A binder for this site on the RNA polymerase sigma-70 region 4 domain-containing protein from Bacillota faces a mixed chemical problem. The largely helical surface sets leucines and other nonpolar side chains among charged and polar groups, so an antibody must cover the greasy parts without leaving the polar ones buried and unpaired. All structures and binding effects described here are predicted by computer, not measured in a laboratory.

Target: MVDALASPADTLAEVEDTLFLEEALSVLTPQQQRVIIATVLNGATEYEVAKKLGISQPAVHRIKVRALNRLRKHLVPDGPDQPVGT

Starting antibody Fv: VH: QVQLQESGPGLVKPSETLSVTCTVSGGSINNIAFNWGWIRQPPGKGLEWIGSISPEGFTNYNPSLKSRVTISVDTSKNQFSLKLSSVTAADTAVYYCARLVLRLSLRGGVSVQRWFDHWGQGTLVTVSS VL: DIQMTQSPSTLSASVGDSVTITCRASQSISSYLAWYQQKPGKAPKLLIYKASTLQSGVPSRFSGSGSGTEFTLTISSLQPDDFATYYCQQGYSRSLTFGQGTKLEIK

The predicted pose of the binder on its target:
């Protein structure tokens, strides 16, 4: 239906944004994804995430650090690795 | 096309709780690229961000209002809601709901950009005896 | 919180003029700035995001620039429809803030 596509640019942009975000996060484990989505994407504190997941805040911190290292490695494939805090 | 519409009582007594619900149509509230926000505007004044909520229930609140604000989401009804407790005349405003776009940027690191791409029409809530 | 300061507070101009509105952040926000247009009795409408990217359907006479702490919105060849209030908004921190607004009035 041609009329059903009155704003195809808006619909296409939403689909592309979702696919890009999911693809970028695909290198992460499911738990890493949940931590990155909650903290990086949605601004939750590590303490708040720890309460939601039923784990300690230091465990959330370690998951977050490892997830960020994986994302950085994915983003800079041909350059020298830079250490991201432990 | 996504559409947002506010609903709720237009008159609230001082010291009571202001409550507004936003109904989302033409799109799902359950998309990781979007959060859902509340913004208010006192008559003749500027815009003030109140807070936002993710589909998963993670909230961010304006620090100046945080002690009085609760935002909730009901994904089954495609709705999200604002409650503001202990209101005074200073809380009289037009209340807008809006869709907050979250864009993950991977260039040079990991960061997030945030803006409101679709707004409801707004609803005036008056705090008066 | 990151404070956003717009200037001027009120701007008078004629149809056909070019105008510039400035937004200043209290700390660097990279390019994470949006501009909104609001007409009386209406909701704000997104014009520009990422400091310089036009939202779909926004006329090309609107342009944005800047990064760090200084940002501008330029409207070239003003049309009658452009007389409105304009707001900037930083999207850098999770605590979002708006500028106080700039009212663009017909001269």
């Amino acid at each position: 239906m041609v009329d059903a596509l009155a704003s195809p640019a808006d619909t296409l942009a939403e689909v592309e944004d979702t696919l890009f975000l999911e693809e970028a996060l695909s290198v992460l484990t499911p738990q890493q994804q949940r931590v990155i989505i909650a903290t990086v994407l949605n601004g939750a504190t590590e303490y708040e995430v720890a309460k939601k997941l039923g784990i300690s805040q230091p465990a959330v911190h370690r998951i977050k650090v490892r997830a960020l290292n994986r994302l950085r490695k994915h983003l800079v494939p041909d350059g020298p690795d830079q250490p991201v805090g432990t | 096309q996504v559409q947002l519409q506010e609903s709720g009582p237009g008159l609230v007594k001082p010291s009571e709780t202001l409550s507004v619900t936003c109904t989302v149509s033409g799109g799902s509230i359950n998309n990781i690229a979007f959060n859902w926000g509340w913004i208010r505007q006192p008559p003749g004044k500027g815009l003030e961000w109140i807070g936002s909520i993710s589909p998963e229930g993670f909230t961010n609140y304006n620090p100046s209002l945080k002690s009085r604000v609760t935002i909730s989401v009901d994904t089954s009804k495609n709705q999200f809601s604002l409650k503001l407790s202990s209101v005074t005349a200073a809380d009289t405003a037009v209340y807008y709901c809006a869709r907050l776009v979250l864009r993950l940027s991977l260039r040079g690191g990991v960061s997030v950009q945030r803006w409101f791409d679709h707004w409801g029409q707004g609803t005036l809530v008056t705090v008066s005896s | 919180d990151i404070q956003m300061t717009q200037s001027p507070s009120t701007l008078s101009a004629s149809v056909g003029d070019s105008v510039t509105i400035t937004c200043r952040a209290s700390q660097s926000i990279s390019s994470y700035l949006a501009w909104y247009q609001q007409k009386p009795g209406k909701a704000p409408k997104l014009l520009i995001y990422k400091a310089s990217t036009l939202q779909s359907g926004v006329p090309s006479r609107f342009s944005g620039s800047g990064s760090g702490t200084e940002f501008t919105l330029t409207i070239s060849s003003l049309q009658p429809d452009d007389f409105a209030t304009y707001y900037c908004q930083q999207g850098y921190s999770r605590s979002l803030t708006f500028g106080q607004g700039t009212k663009l009035e017909i001269k």

Numbering is sequential along each chain and follows no antibody scheme. Each step is compared with the reference, the best design so far.

## Step 1: Leucine to serine

Heavy-chain p.Leu104Ser makes predicted affinity much lower. In the reference, this CDR-H3 leucine rests against target Leu21. The serine variant cannot be placed reliably, so the loss of hydrophobic contact is only a plausible explanation.

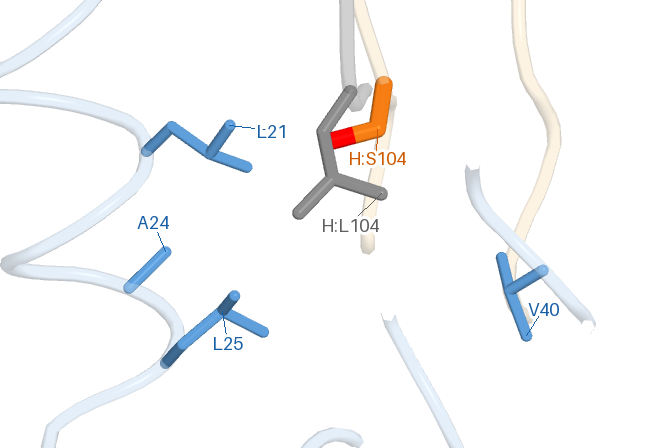
Heavy-chain p.Leu104Ser overlaid on the reference pose, with the old side chain gray, the new one orange and target Leu21, Ala24, Leu25 and Val40 blue. Throughout, dashed lines are the polar contacts of just the one model drawn; a bond that most other predictions lack is treated as absent in the text.

## Step 2: Arginine to serine

Light-chain p.Arg94Ser is predicted to be neutral. The pose shifts, but both side chains only graze target Gly43, suggesting that this CDR-L3 charge contributes little. The reference stays.

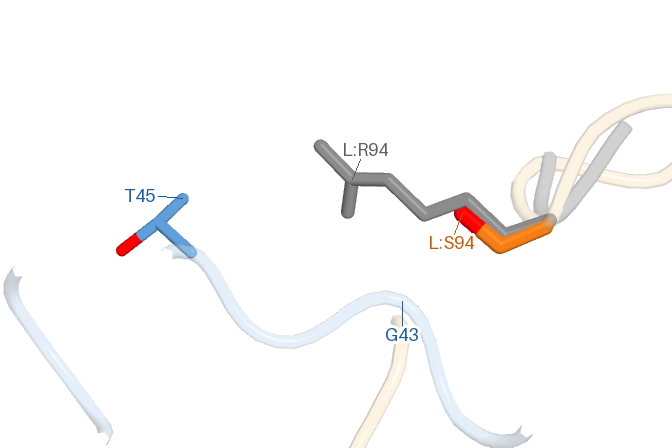
Light-chain p.Arg94Ser beside target Gly43 and Thr45.

## Step 3: Leucine to tryptophan

With heavy-chain p.Leu104Trp, the antibody is predicted to bind more weakly. Leucine's contact with target Leu21 gives way to an uncertain pose. Tryptophan is also hydrophobic, so size and shape probably matter too.

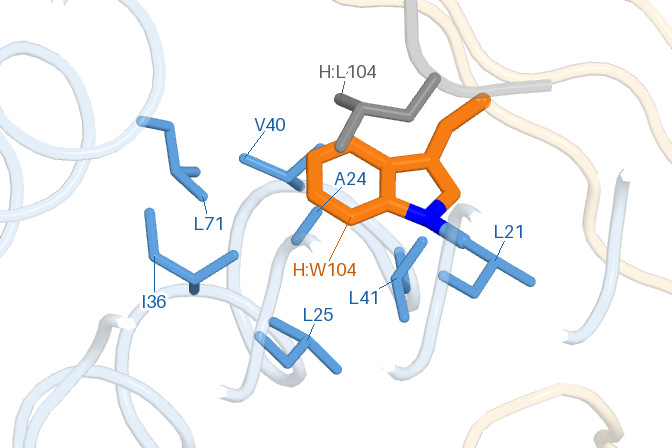
Heavy-chain p.Leu104Trp among target Leu21, Leu25, Val40 and Leu41.

## Step 4: Branching in CDR-H3

Heavy-chain p.Leu102Val/p.Leu104Ile leaves predicted affinity about the same and is not kept. The positions trade partners in a shifted pose: 102 moves from target Leu41 to Leu21, and 104 does the reverse. They also gain backbone hydrogen bonds to target Leu21 and Leu19, respectively. Similar aliphatic side chains apparently cover this patch in more than one way.

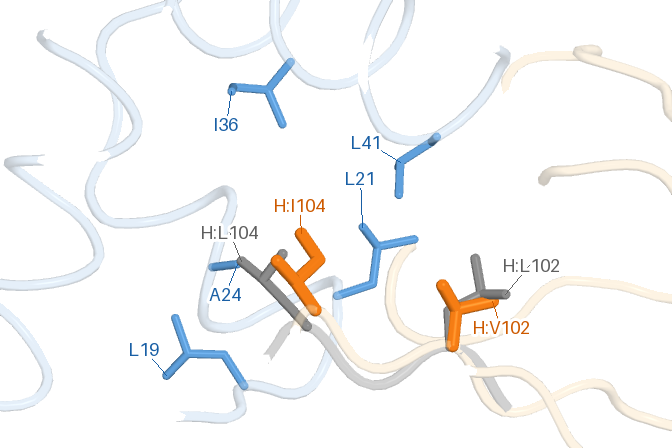
Heavy-chain p.Leu102Val/p.Leu104Ile near target Leu19, Leu21 and Leu41, with the old binder overlaid on the new pose.

## Step 5: Phenylalanine to valine

Heavy-chain p.Phe58Val is expected to make little difference. Phenylalanine lies against target Ala38, Ala44 and Lys52, whereas valine meets Asn42. A new contact between heavy-chain Leu104 and target Leu41 may offset the missing ring.

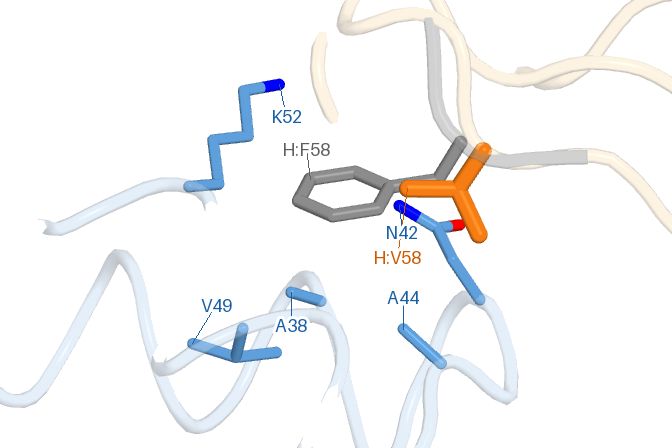
Heavy-chain p.Phe58Val with target Ala38, Asn42, Ala44 and Lys52.

## Step 6: Valine to leucine

Heavy-chain p.Val112Leu is predicted to be deleterious. Valine nestles against target Val40 and Leu41, while the variant has no dependable pose. The space may be too snug for an extra carbon.

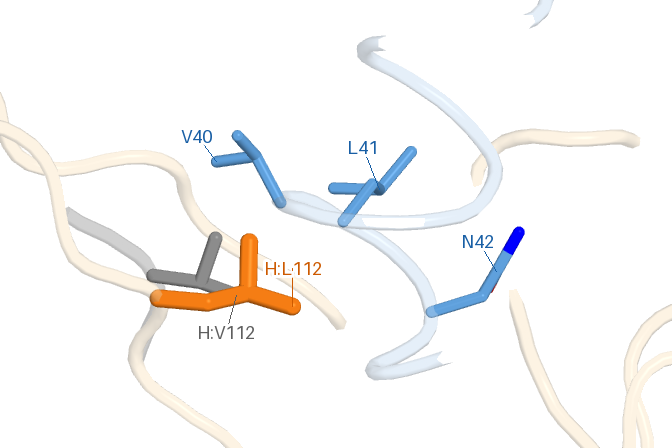
Heavy-chain p.Val112Leu overlaid on the reference pose beside target Val40, Leu41 and Asn42.

## Step 7: Valine and tyrosine in CDR-H3

Predicted affinity is much lower with heavy-chain p.Arg99Val/p.Leu104Tyr. In the reference, the arginine forms a salt bridge with target Glu14 and the leucine contacts target Leu21. The variant's pose is unresolved. Removing the charge, adding a bulky ring with a polar tip, or both could be responsible.

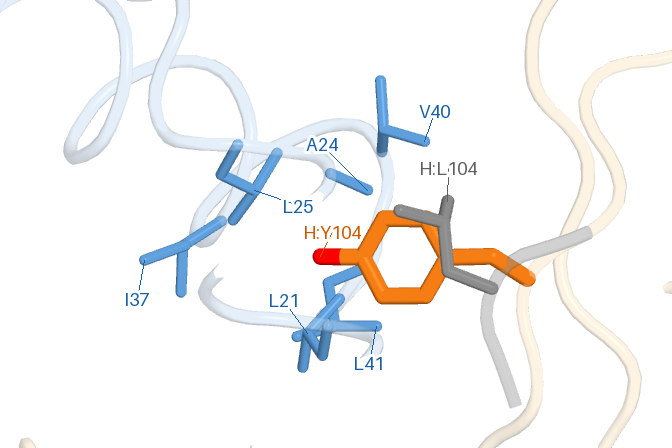
Heavy-chain p.Leu104Tyr overlaid on the reference pose near target Leu21, Leu25, Ile37 and Leu41.

## Step 8: Arginine to phenylalanine

Heavy-chain p.Arg103Phe is predicted to be neutral. The salt bridge to target Asp17 disappears, but the ring still touches that residue and reaches target Phe20. Added packing may compensate for the lost charge pair.

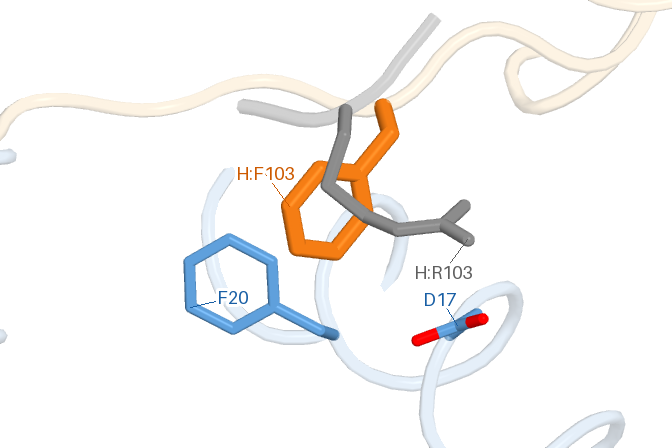
Heavy-chain p.Arg103Phe with target Asp17 and Phe20.

## Step 9: Leucine to asparagine

Heavy-chain p.Leu104Asn is expected to hurt greatly, and no reliable pose emerges. Asparagine is close to leucine in size, which suggests that polarity itself is unwelcome beside target Leu21. Burying an amide costs hydrogen bonds to water that nonpolar neighbours cannot replace.

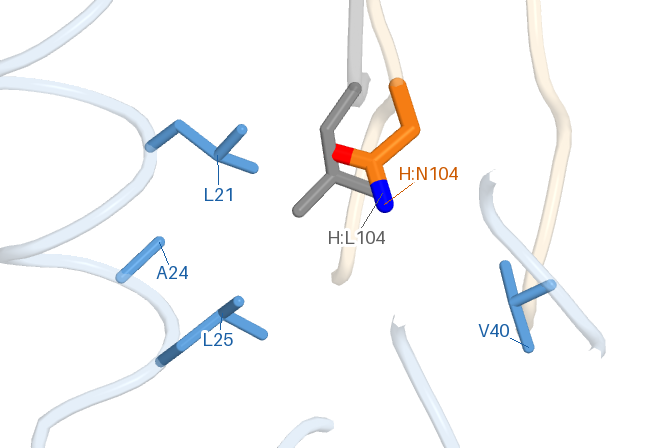
Heavy-chain p.Leu104Asn overlaid on the reference pose near target Leu21, Ala24, Leu25 and Val40.

## Step 10: Glutamate to serine

Heavy-chain p.Glu56Ser leaves predicted affinity essentially unchanged. Glutamate makes a backbone hydrogen bond to target Lys52, while serine finds no lasting partner. The shifted pose adds a backbone hydrogen bond between heavy-chain Leu106 and target Asp17, perhaps balancing the loss.

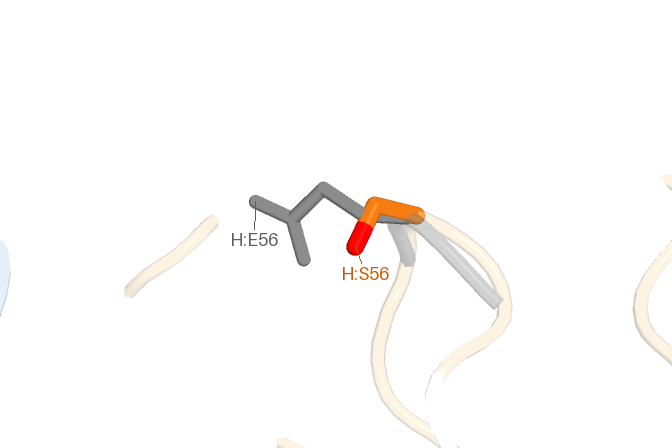
Heavy-chain p.Glu56Ser, with the old binder overlaid on the new pose and no target residue close enough to draw.

## Step 11: Asparagine to threonine

With heavy-chain p.Asn31Thr, the antibody is predicted to bind about as tightly. Asparagine's hydrogen bond to target Thr18 is lost, and threonine makes no steady contact. That bond seems dispensable, and the starting design remains the reference.

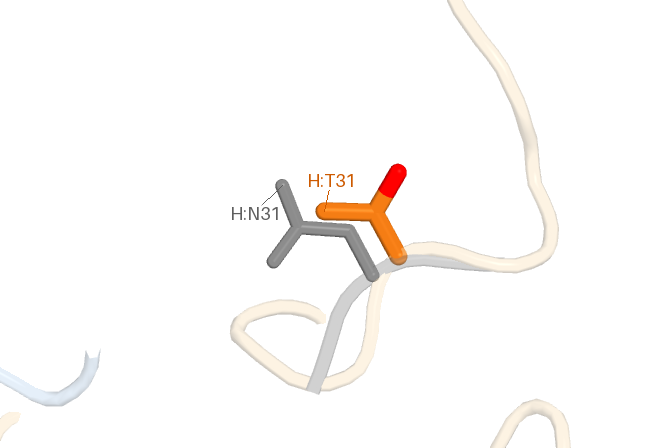
Heavy-chain p.Asn31Thr, with the old binder overlaid on the new pose and no target residue within drawing range.

## Step 12: Phenylalanine to tyrosine

Heavy-chain p.Phe34Tyr makes predicted affinity much higher. The CDR-H1 ring keeps its contact with target Glu14 and now also touches and hydrogen-bonds to Asp17. A hydroxyl suits a carboxylate, which may explain the gain. The pose also shifts, however: heavy-chain Leu104 reaches target Leu25, while heavy-chain Val110 leaves target Leu68. This variant becomes the reference.

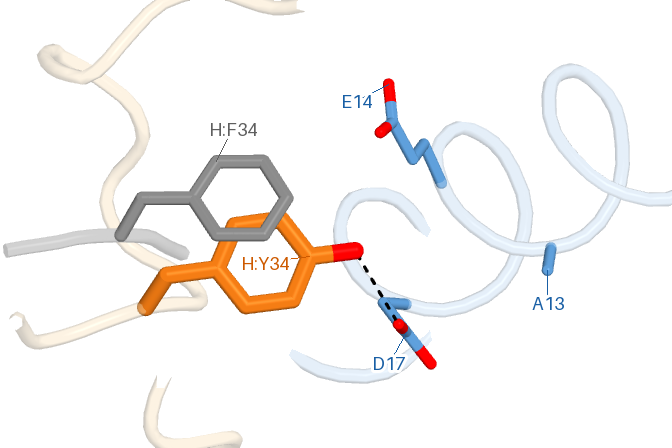
Heavy-chain p.Phe34Tyr with target Ala13, Glu14 and Asp17.

## Step 13: Tryptophan and glutamine in CDR-H2

Heavy-chain p.Phe58Trp/p.Asn60Gln is expected to hurt. Tryptophan keeps phenylalanine's partners and adds target Val49, while glutamine moves a hydrogen bond from the backbone of target Asn42 to that of Gly43. Elsewhere, heavy-chain Tyr34 and Leu104 lose packing against target Asp17 and Leu25, respectively. These losses may outweigh the local gain, but neither substitution can be blamed alone.

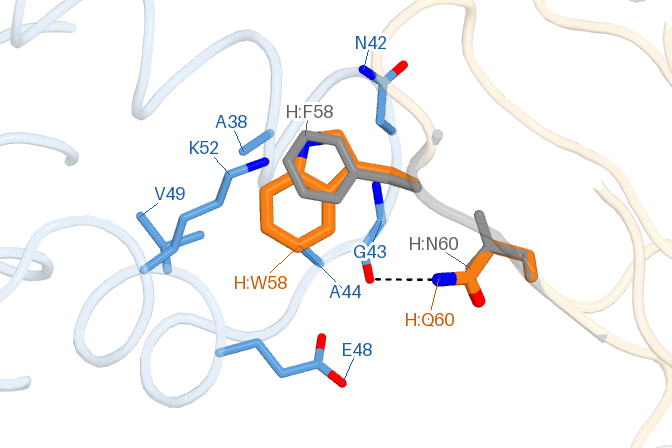
Heavy-chain p.Phe58Trp/p.Asn60Gln near target Asn42, Gly43 and Val49, with the old binder overlaid on the new pose.

## Step 14: Aromatics in CDR-H2 and CDR-H3

With heavy-chain p.Phe58Trp/p.Leu102Phe, the antibody is predicted to bind more tightly. Tryptophan again adds target Val49. The new phenylalanine retains target Leu41 and gains both packing and a backbone hydrogen bond with Leu21. As the pose shifts, heavy-chain Ile32 moves from target Leu21 to Leu25, Gln33 and Ile37, and heavy-chain Tyr34 loses its hydrogen bond to target Asp17. Broader hydrophobic coverage is a plausible cause, though the credit belongs to the pair. Both substitutions enter the reference.

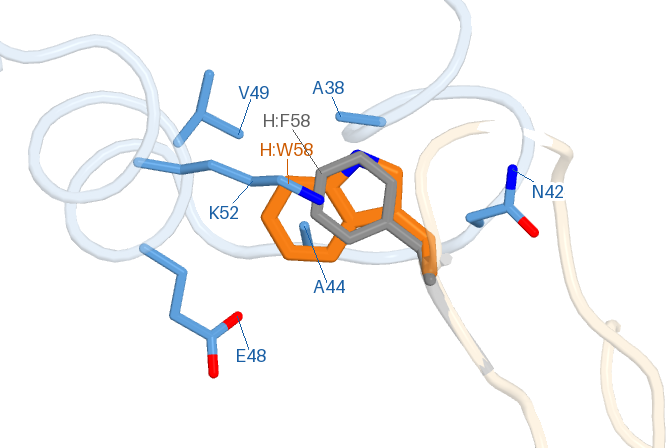
Heavy-chain p.Phe58Trp near target Ala38, Ala44, Val49 and Lys52, with the old binder overlaid on the new pose.

## Step 15: A pair of tyrosines

Predicted affinity is lower with heavy-chain p.Asn31Tyr/p.Trp58Tyr. Position 31 goes from brushing target Glu22 to packing against it with a hydrogen bond, but position 58 loses target Glu48 and Val49. That loss may dominate, although the substitutions are not separated and a small valine is tolerated at 58 in the starting design.

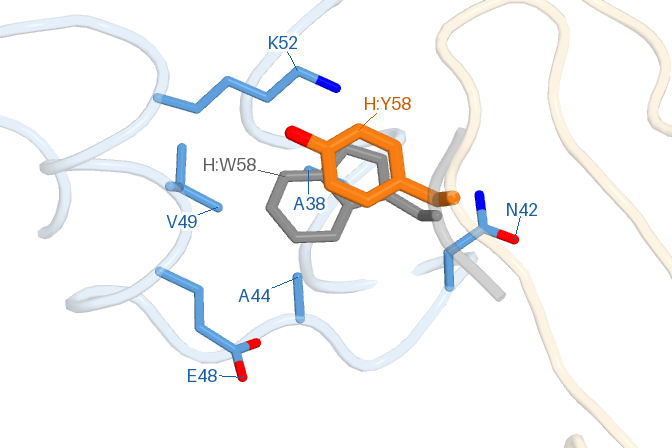
Heavy-chain p.Trp58Tyr with target Ala38, Glu48, Val49 and Lys52.

## Step 16: Leucine and methionine

Heavy-chain p.Tyr34Leu/p.Leu106Met is predicted to be neutral and is not kept. The tyrosine now only skims target Glu22, and its replacement has no steady partner. Methionine keeps target Leu71, Arg72 and Leu75 and adds Leu68, but the backbone hydrogen bond to Asp17 is lost. The tyrosine may matter less in this pose, or the two effects may cancel.

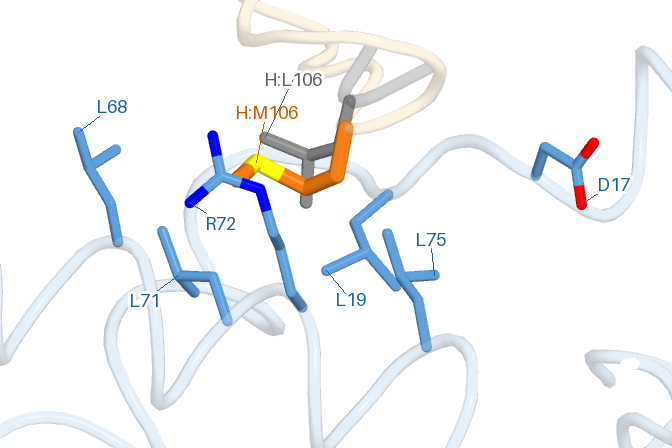
Heavy-chain p.Leu106Met with target Asp17, Leu68, Leu71, Arg72 and Leu75.

## Step 17: Arginine to glycine

Heavy-chain p.Arg103Gly is expected neither to help nor to hurt, so the reference stays. Arginine hydrogen-bonds to target Thr18 and lies along Thr18, Leu19 and Phe20, whereas glycine scarcely reaches the last two. Heavy-chain Tyr34 gains a hydrogen bond to target Glu22, but the contacts do not fully explain the tolerance.

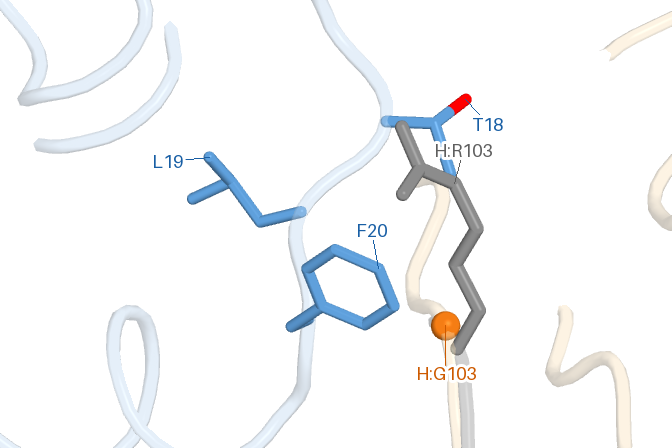
Heavy-chain p.Arg103Gly with target Thr18, Leu19 and Phe20.

## What the predictions favor

The best design is that of step 14, carrying heavy-chain p.Phe34Tyr/p.Phe58Trp/p.Leu102Phe. Its interface is modelled with confidence, and its predicted affinity is much higher than the starting design's.

Final antibody Fv: VH: QVQLQESGPGLVKPSETLSVTCTVSGGSINNIAYNWGWIRQPPGKGLEWIGSISPEGWTNYNPSLKSRVTISVDTSKNQFSLKLSSVTAADTAVYYCARLVFRLSLRGGVSVQRWFDHWGQGTLVTVSS VL: DIQMTQSPSTLSASVGDSVTITCRASQSISSYLAWYQQKPGKAPKLLIYKASTLQSGVPSRFSGSGSGTEFTLTISSLQPDDFATYYCQQGYSRSLTFGQGTKLEIK

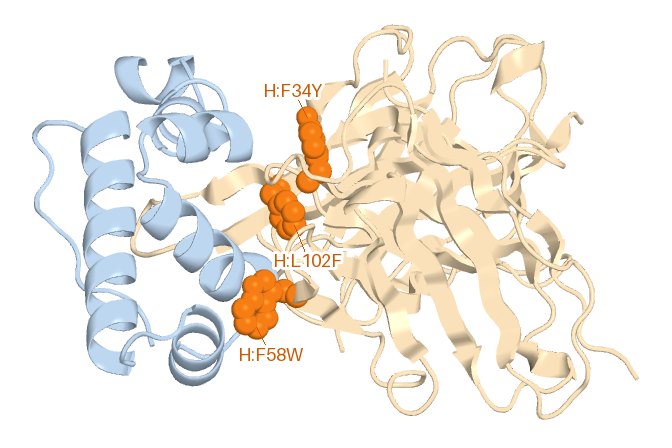
The final complex, with the target pale blue, the binder pale orange and the side chains that differ from the start as orange spheres.

The predictions favor a hydrophobic CDR-H3 whose backbone pairs with the target's around Leu19 and Leu21. Heavy-chain Phe102 and Leu104 cover target Leu21, heavy-chain Val112 fits against target Val40 and Leu41, and heavy-chain Leu106 reaches target Leu71 and Leu75. Position 104 appears to need a medium aliphatic side chain, with polar residues and large rings best avoided, and position 112 prefers valine to leucine.

Around this core, they favor heavy-chain Trp58, reaching target Val49, when it is paired with heavy-chain Phe102. Heavy-chain Asn60 is best left bonded to target Asn42, since the one variant with glutamine there fares worse. Tyrosine at heavy-chain 34 brings the largest predicted gain, although its hydrogen bond depends on the pose. Heavy-chain Glu56 and Arg103 and light-chain Arg94 can each be replaced at little predicted cost in the designs tested, so a well-fitted nonpolar core seems to deserve priority over these charges.